# Mutating a minibinder against an ArpU family phage transcriptional regulator

The target was an ArpU family phage transcriptional regulator from Ligilactobacillus equi, possibly just one domain of it.

Target sequence: MIFDEVDQKKTADKVDTFFKKDYERLKVMASVSIGSSSYGERVSESKLNGQEERYTRKAWASQIVEAVQTAINSCDERCKNLLELRYLKNYAVWQVAQNIGYSDSMYHQLRRKACNQFADAFEVVAEPLLGDDSDLHVYK

Starting binder: MLLRLLRFLPPLVIIKLARLLSRFLPRRGSDPDVEVKIEPLDENRARVTVRIDGETFRFDVEITPNTTEDELERIVVKVVVKTKEEYRERRRR

In silico complex, binder last:
Amino acid sequence: MIFDEVDQKKTADKVDTFFKKDYERLKVMASVSIGSSSYGERVSESKLNGQEERYTRKAWASQIVEAVQTAINSCDERCKNLLELRYLKNYAVWQVAQNIGYSDSMYHQLRRKACNQFADAFEVVAEPLLGDDSDLHVYK
Amino acid sequence: MLLRLLRFLPPLVIIKLARLLSRFLPRRGSDPDVEVKIEPLDENRARVTVRIDGETFRFDVEITPNTTEDELERIVVKVVVKTKEEYRERRRR
């Protein structure tokens, strides 16, 4: 088959974990302050290397955060809204369901669809940054 | 007038779209039977036709002479996502 068979339920759970753990960590890394240079003071080479590493990690994390946003924006409108409310704004499940006008049952169906659309989009957008780690699918 | 029309050159758009779409082929595969055809519909729209294993998927997308590379990438991602989703649905029935 041109596309491997995906376990959509497990994929949705892996995407949920990605948002709750990895994405939260990436946001922190992307927000790290980069120190300004001091006038008239030379710093040690090890301190300069430390600041370059922090800047490189910050830039890398920022690119992944942007890829997440691009992947969300590539989903269907209802899926995008669910992902934004649930995972970016951290609304509780009942708040998201109320906002999008769905019952709890319909919410869980939409969440599975949204997470699978996200996994498809993120694999594409994040591949140059993460290689194989951009693939959040769980295969059967 | 002519300069505006020259900015909307289907071959250049088709080449960029094809290059971006080729990044989504299966990792194993050099051999999937995938064909992509892109046809302008008017000044503001094109039809992307994807053929996979004899099945055809069609998407109308908004492409204008002012479409940026970022907009093209989002269009490609949407086409890939919808193609994968619909392909999986057809195979599960």

All structures and binding outcomes here were predicted from models of the complex, not measured.

## 1. p.Glu89Arg

Binder Glu89, in helix 3, had no steady target contact. Relative to the parent (the best design so far, here the starting binder), predicted binding deteriorated with p.Glu89Arg. The mutant could not be placed reliably, and the contacts did not explain why. The parent stayed.

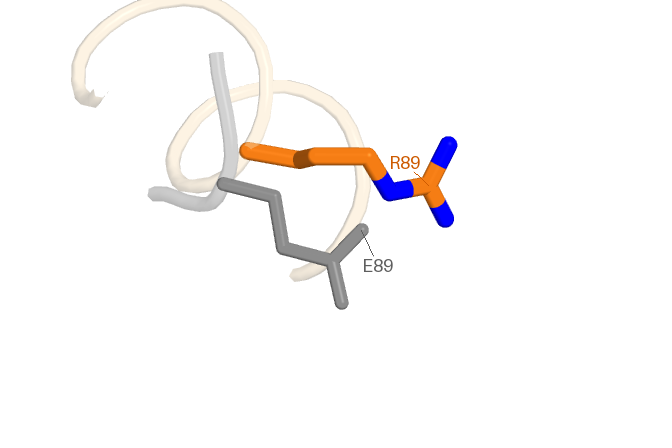
The p.Glu89Arg site, with the old side chain gray and the new one orange; target residues, blue in close-ups, are too distant to appear. Here and below, any dashes link polar atoms that lie close in one sampled model; the text follows the consensus of the predictions, so the two can differ.

## 2. p.Lys84Tyr/p.Arg92Ser

In binder helix 3, Lys84 lay against target Phe3 and Asp120 and formed a salt bridge with Glu123, while Arg92 sat near the target's like-charged Lys140. With p.Lys84Tyr/p.Arg92Ser, the binder ended up binding worse in the model and was dropped. Its placement was uncertain. Losing the salt bridge may have outweighed any relief of repulsion, but the mutations were not tested separately.

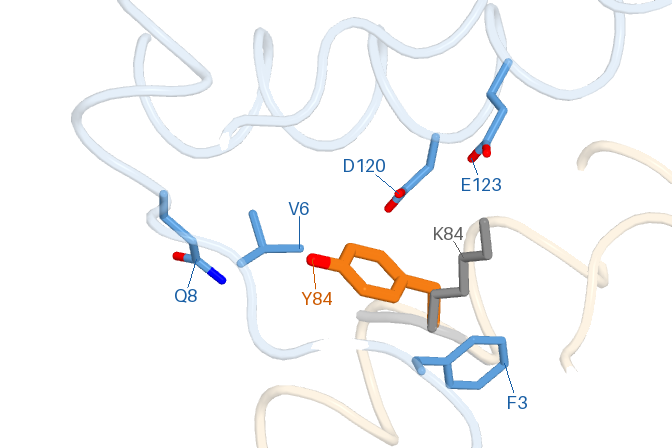
p.Lys84Tyr overlaid on the parent's pose, with target Phe3, Asp120 and Glu123.

## 3. p.Arg74Asp

Binder Arg74, in helix 3, only grazed target Thr70 and Ser74. The p.Arg74Asp mutation weakened predicted binding and was discarded. No dependable complex emerged; aspartate may have been too short to reach a partner.

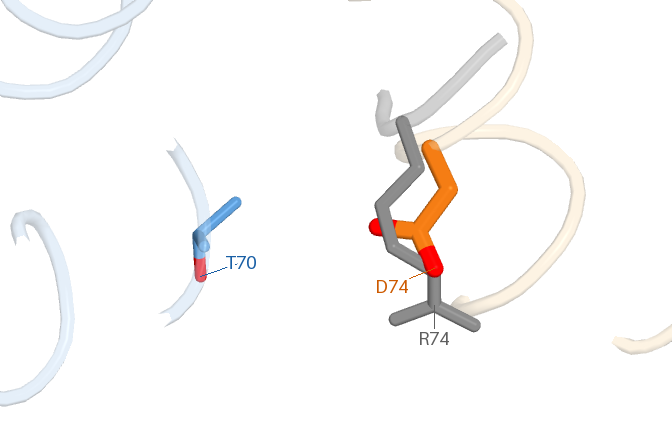
p.Arg74Asp beside target Thr70.

## 4. p.Phe24Leu

Binder Phe24, in helix 2, rested on target Val124. As far as predicted binding went, p.Phe24Leu was detrimental, so Phe24 stayed. The model found no convincing arrangement. Leucine kept the hydrophobic character, which suggested that the ring's particular size and shape mattered.

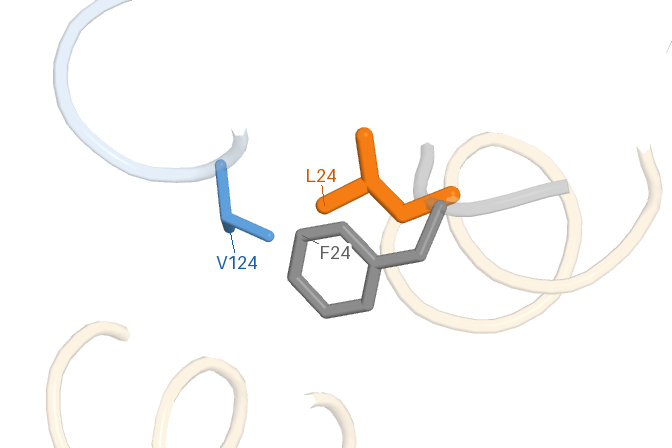
p.Phe24Leu beside target Val124.

## 5. p.Ile52Val/p.Lys84Trp

Binder Ile52, in strand 2, leaned on target Ile2 and Phe3, and binder Lys84 touched target Phe3, Asp120 and Glu123. When p.Ile52Val/p.Lys84Trp was introduced, the predicted complex was weaker, and the pair was dropped. The binding mode was unresolved. Valine trimmed a hydrophobic contact surface, and tryptophan, like tyrosine earlier, removed a positive charge beside acidic residues. Either could have been responsible.

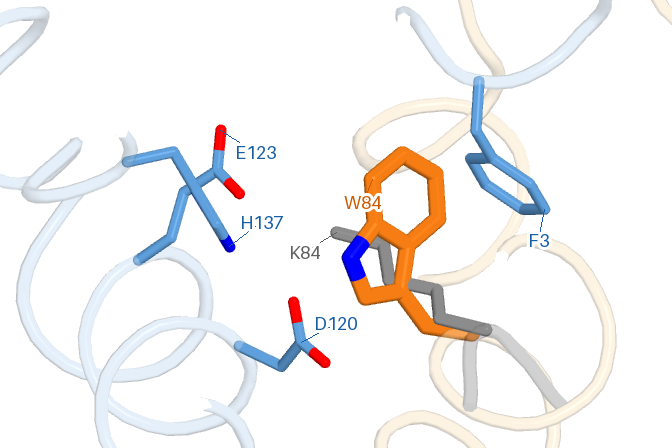
p.Lys84Trp overlaid on the parent's pose, with target Phe3, Asp120, Glu123 and His137.

## 6. p.Val77Tyr

Binder Val77, in helix 3, nestled against target Ser74, Ala121 and Val125. The p.Val77Tyr mutant was predicted to bind worse and was set aside. It had no trustworthy fit, perhaps because a spot suited to valine left no room for a large ring.

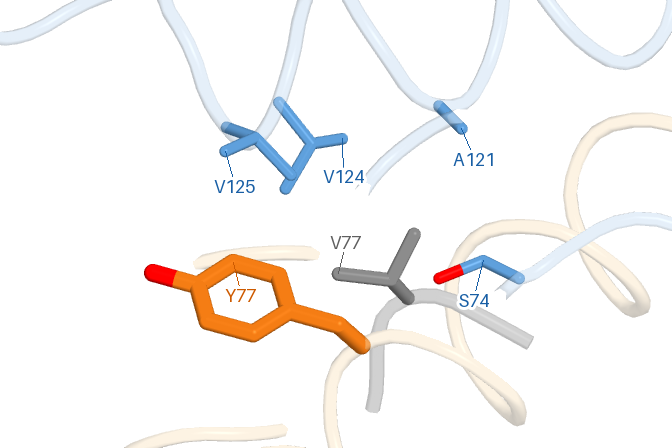
p.Val77Tyr overlaid on the parent's pose, with target Ser74, Ala121, Val124 and Val125.

## 7. p.Arg88Asn/p.Arg92Val

In binder helix 3, Arg88 made a salt bridge with target Asp120, and Arg92 lay near target Lys140. Against the parent, predicted binding declined with p.Arg88Asn/p.Arg92Val, and both arginines stayed. The mutant's position was unclear. The missing salt bridge was a plausible cause, although a cost from replacing Arg92 could not be excluded.

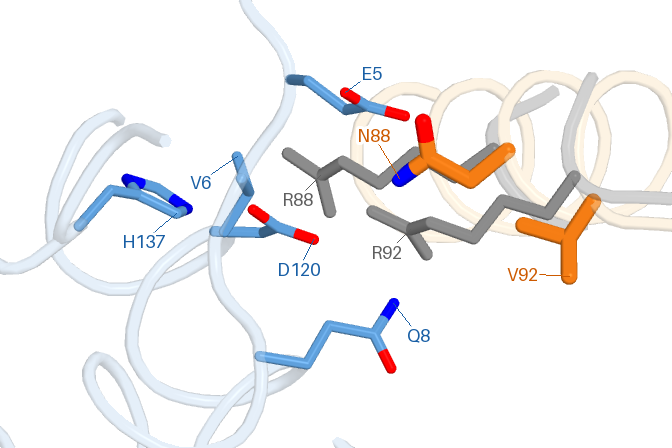
p.Arg88Asn/p.Arg92Val with target Glu5, Val6, Gln8, Asp120 and His137.

## 8. p.Glu73Phe

Binder Glu73, in helix 3, made no consistent contact with the target. With p.Glu73Phe, the binder ended up binding far better in the model, and this mutant became the parent. The new ring lay on target Val124 and Val125. It probably covered hydrophobic surface that a charged carboxylate could not use.

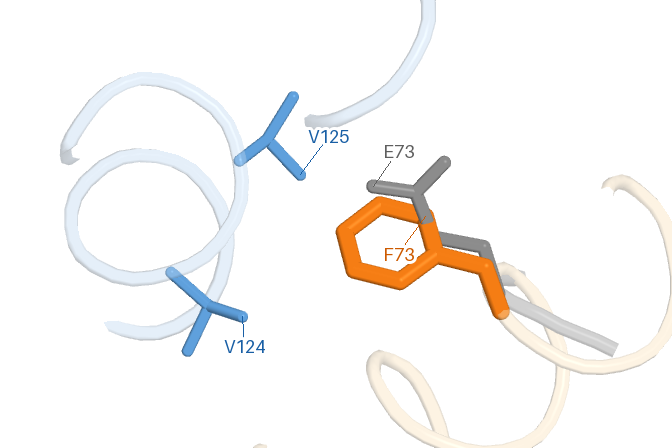
p.Glu73Phe with target Val124 and Val125.

## 9. p.Phe24Tyr/p.Arg91Glu

Binder Phe24 sat on target Val124, while binder Arg91, in helix 3, brushed target Met1, Phe3 and Glu5. Together, p.Phe24Tyr/p.Arg91Glu greatly weakened predicted binding and were rejected. No credible docking resulted. The added hydroxyl may have fitted poorly by the valine, or the new glutamate may have repelled target Glu5.

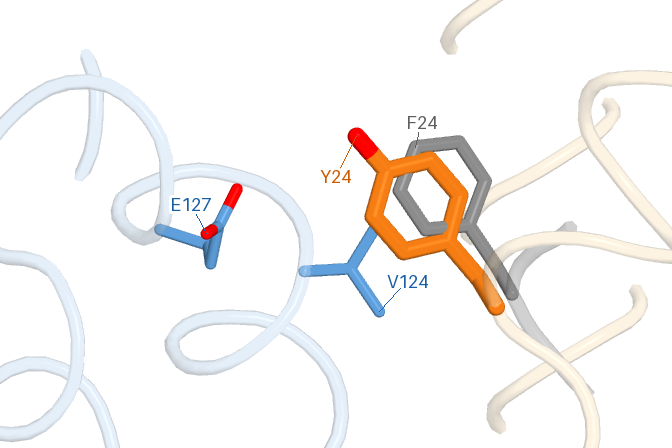
p.Phe24Tyr with target Val124 and Glu127.

## 10. p.Asp70Gln/p.Arg74Glu

In binder helix 3, Asp70 had no lasting target contact and Arg74 just skimmed target Thr70. For predicted binding, p.Asp70Gln/p.Arg74Glu was beneficial, and both mutations were carried forward.

Binder Gln70 hydrogen-bonded to target Thr70. Binder Glu74 lay against target Asn73, hydrogen-bonded to it, and made a backbone hydrogen bond with target Ser74. Elsewhere, binder Leu20, Phe24 and Phe73 gained packing on target Val124, Glu123 and Thr70, respectively. Binder Arg28 lost a salt bridge to target Asp132, and binder Arg92 a hydrogen bond to target Gln8.

Both new side chains seemingly had the right reach for this polar patch, though neither could be credited alone. Glutamate's extra carbon might explain the contrast with p.Arg74Asp, but that mutant also lacked Phe73 and Gln70.

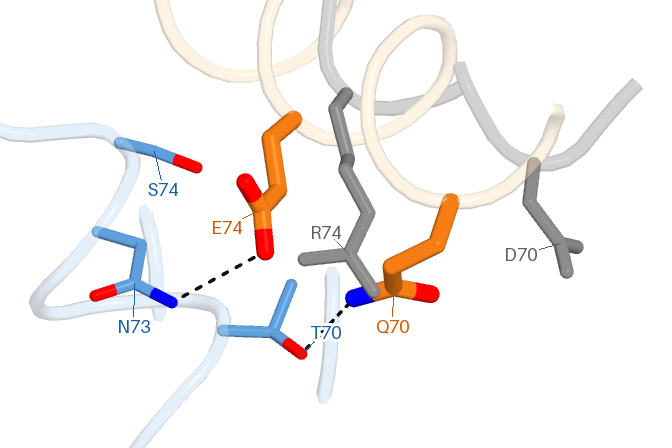
p.Asp70Gln/p.Arg74Glu with target Thr70, Asn73 and Ser74.

## 11. p.Leu20Val/p.Val81Pro

Binder Leu20, in helix 2, touched target Val124, and binder Val81, in helix 3, sat against target Gln117, Asp120 and Ala121. When p.Leu20Val/p.Val81Pro was introduced, the modelled complex was far weaker, so the parent stayed. The mutant could not be positioned with confidence. Proline lacks a backbone NH and could have distorted the main binding helix, though shortening Leu20 may also have contributed.

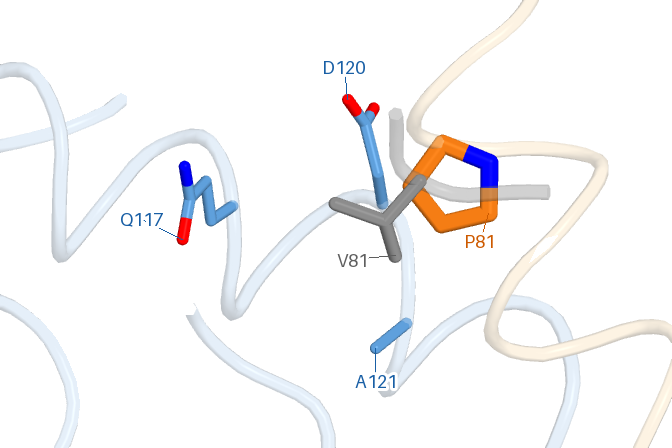
p.Val81Pro with target Gln117, Asp120 and Ala121.

## 12. p.Pro26Gly

Binder Pro26, in helix 2, contacted target Phe3. The p.Pro26Gly mutant was predicted to bind better and became the parent.

Gly26 itself made no steady contact. In the following binder loop, however, Arg28 gained salt bridges to target Glu123 and Asp135, and Pro32 settled on target Ile2. Binder Leu20, Arg23 and Phe24 lost their respective contacts with target Val124, Glu127 and Glu123. Glycine's backbone freedom probably let the loop adopt a more useful position.

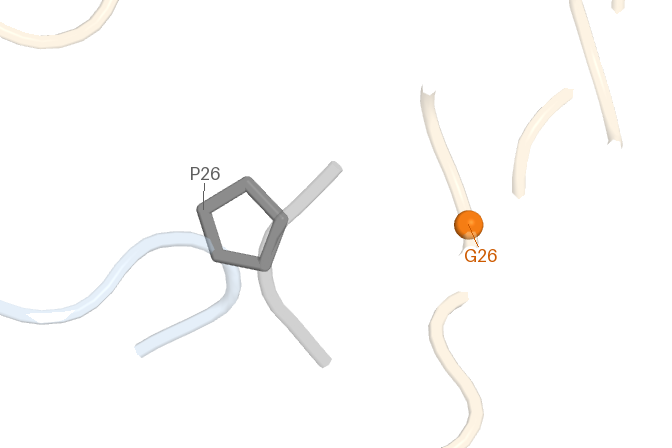
p.Pro26Gly with the old binder overlaid on the new pose and no target residue near enough to show.

## 13. p.Pro65Glu/p.Lys82Tyr

Binder Pro65, in a loop, had no regular target contact, while binder Lys82, in helix 3, formed a salt bridge with target Asp76. Compared with the parent, predicted binding deteriorated with p.Pro65Glu/p.Lys82Tyr, and neither was kept. Glu65 also found no partner, and Tyr82 merely rested on target Asp76. Trading a charge pair for packing was the visible cost, but the loop mutation could have mattered too.

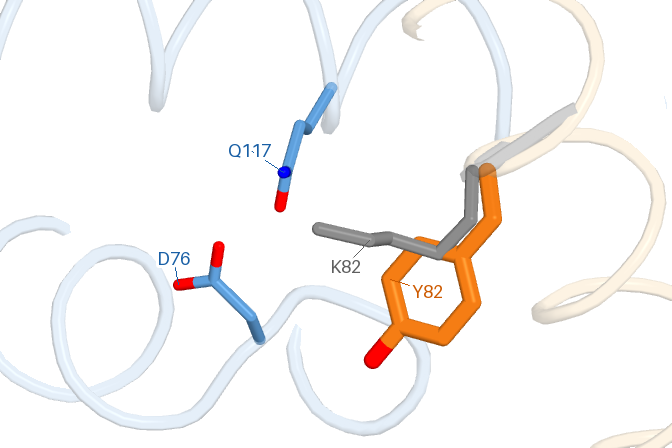
p.Lys82Tyr with target Asp76 and Gln117.

## 14. p.Arg28Val

From its loop, binder Arg28 formed salt bridges with target Glu123 and Asp135 and a hydrogen bond with Tyr139. With p.Arg28Val, the binder ended up binding far worse in the model, so arginine stayed. No reliable complex was found. A short, nonpolar valine could supply none of those interactions, which suggested that Arg28 had become an anchor.

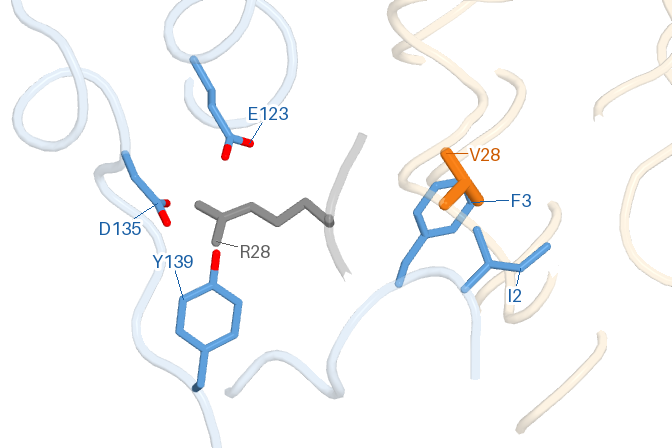
p.Arg28Val overlaid on the parent's pose, with target Ile2, Phe3, Glu123, Asp135 and Tyr139.

## 15. p.Phe73Gln

Binder Phe73 now lay on target Thr70 and Val125. The p.Phe73Gln mutation sharply weakened predicted binding and was discarded.

Gln73 made only glancing contact with target Val124 and Val125, and binder Gln70 and Glu74 lost their contacts with target Thr70 and Asn73. Binder Val77 and Val80 gained packing on target Val124, and binder Arg23 regained its salt bridge to target Glu127, evidently without compensating. Since both glutamate and glutamine did much worse than phenylalanine, the ring's hydrophobic bulk likely mattered and may have steadied the neighboring hydrogen bonds.

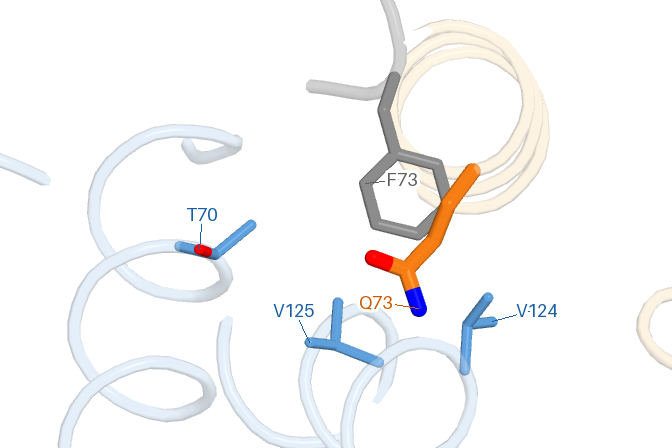
p.Phe73Gln with target Thr70, Val124 and Val125.

## 16. p.Ser30Glu

Binder Ser30, in the loop containing Arg28, had no persistent target contact. As for predicted binding, p.Ser30Glu was detrimental, and the parent stayed.

Glu30 made no steady contact either, but binder Arg28 lost its salt bridges to target Glu123 and Asp135, and binder Pro32 left target Ile2. Binder Arg23 and Lys84 gained salt bridges to target Glu127 and Asp120, respectively, and binder Phe24 met target Glu123 again. The added negative charge may have shifted the loop away from the acidic patch.

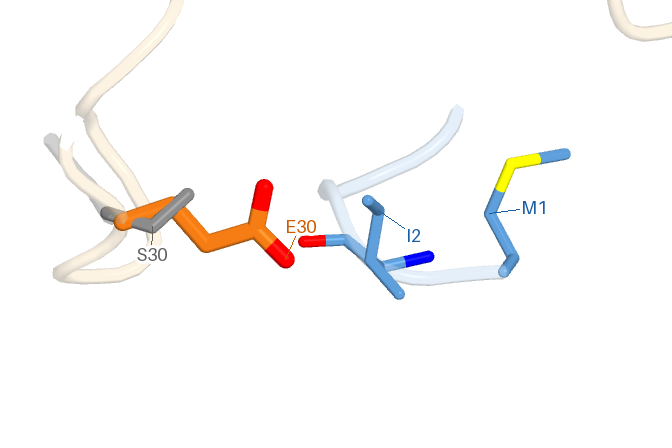
p.Ser30Glu with target Met1 and Ile2.

## What the predictions favored

The best design was mutant 12, carrying p.Pro26Gly/p.Asp70Gln/p.Glu73Phe/p.Arg74Glu. It was predicted to bind far better than the starting binder, with a confidently modelled interface.

Final binder: MLLRLLRFLPPLVIIKLARLLSRFLGRRGSDPDVEVKIEPLDENRARVTVRIDGETFRFDVEITPNTTEQELFEIVVKVVVKTKEEYRERRRR

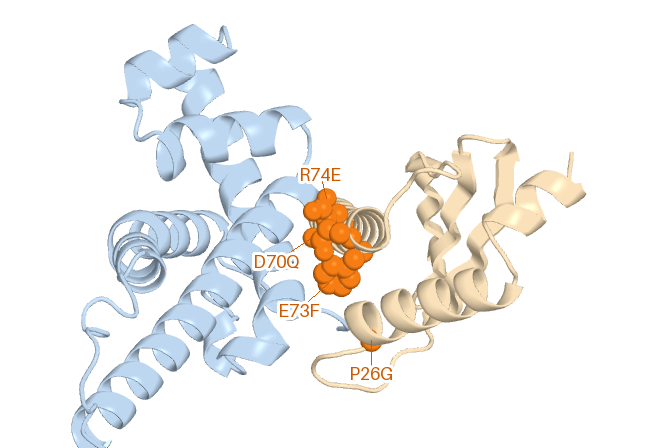
The final complex, with the target pale blue, the binder pale orange and side chains that differ from the start as orange spheres.

The predictions favored a hydrophobic center. Binder Phe73 covered target Thr70 and Val125, Phe24 covered Val124, and compact valines at binder positions 77 and 81 fitted around target Ala121. Binder Ile52 and Tyr87 packed against the target's N-terminal Ile2 and Phe3.

Around that center, the models favored positive side chains facing the target's acids: binder Arg28 at Glu123 and Asp135, Lys82 at Asp76, and Lys84 and Arg88 at Asp120. Only Arg28 was tested alone. Binder Gln70 and Glu74, adopted as a pair, suited the polar patch of target Thr70, Asn73 and Ser74, while binder Gly26 appeared to help position Arg28.

In the binder, the predictions argued against polar residues at 73, a bulky ring at 77, leucine at 24, and charge changes such as Glu30 or Arg89, even though neither of those sites had a steady target contact. Less certainly, since the evidence came from paired mutations, they also disfavored proline within helix 3 and the removal of its salt bridges.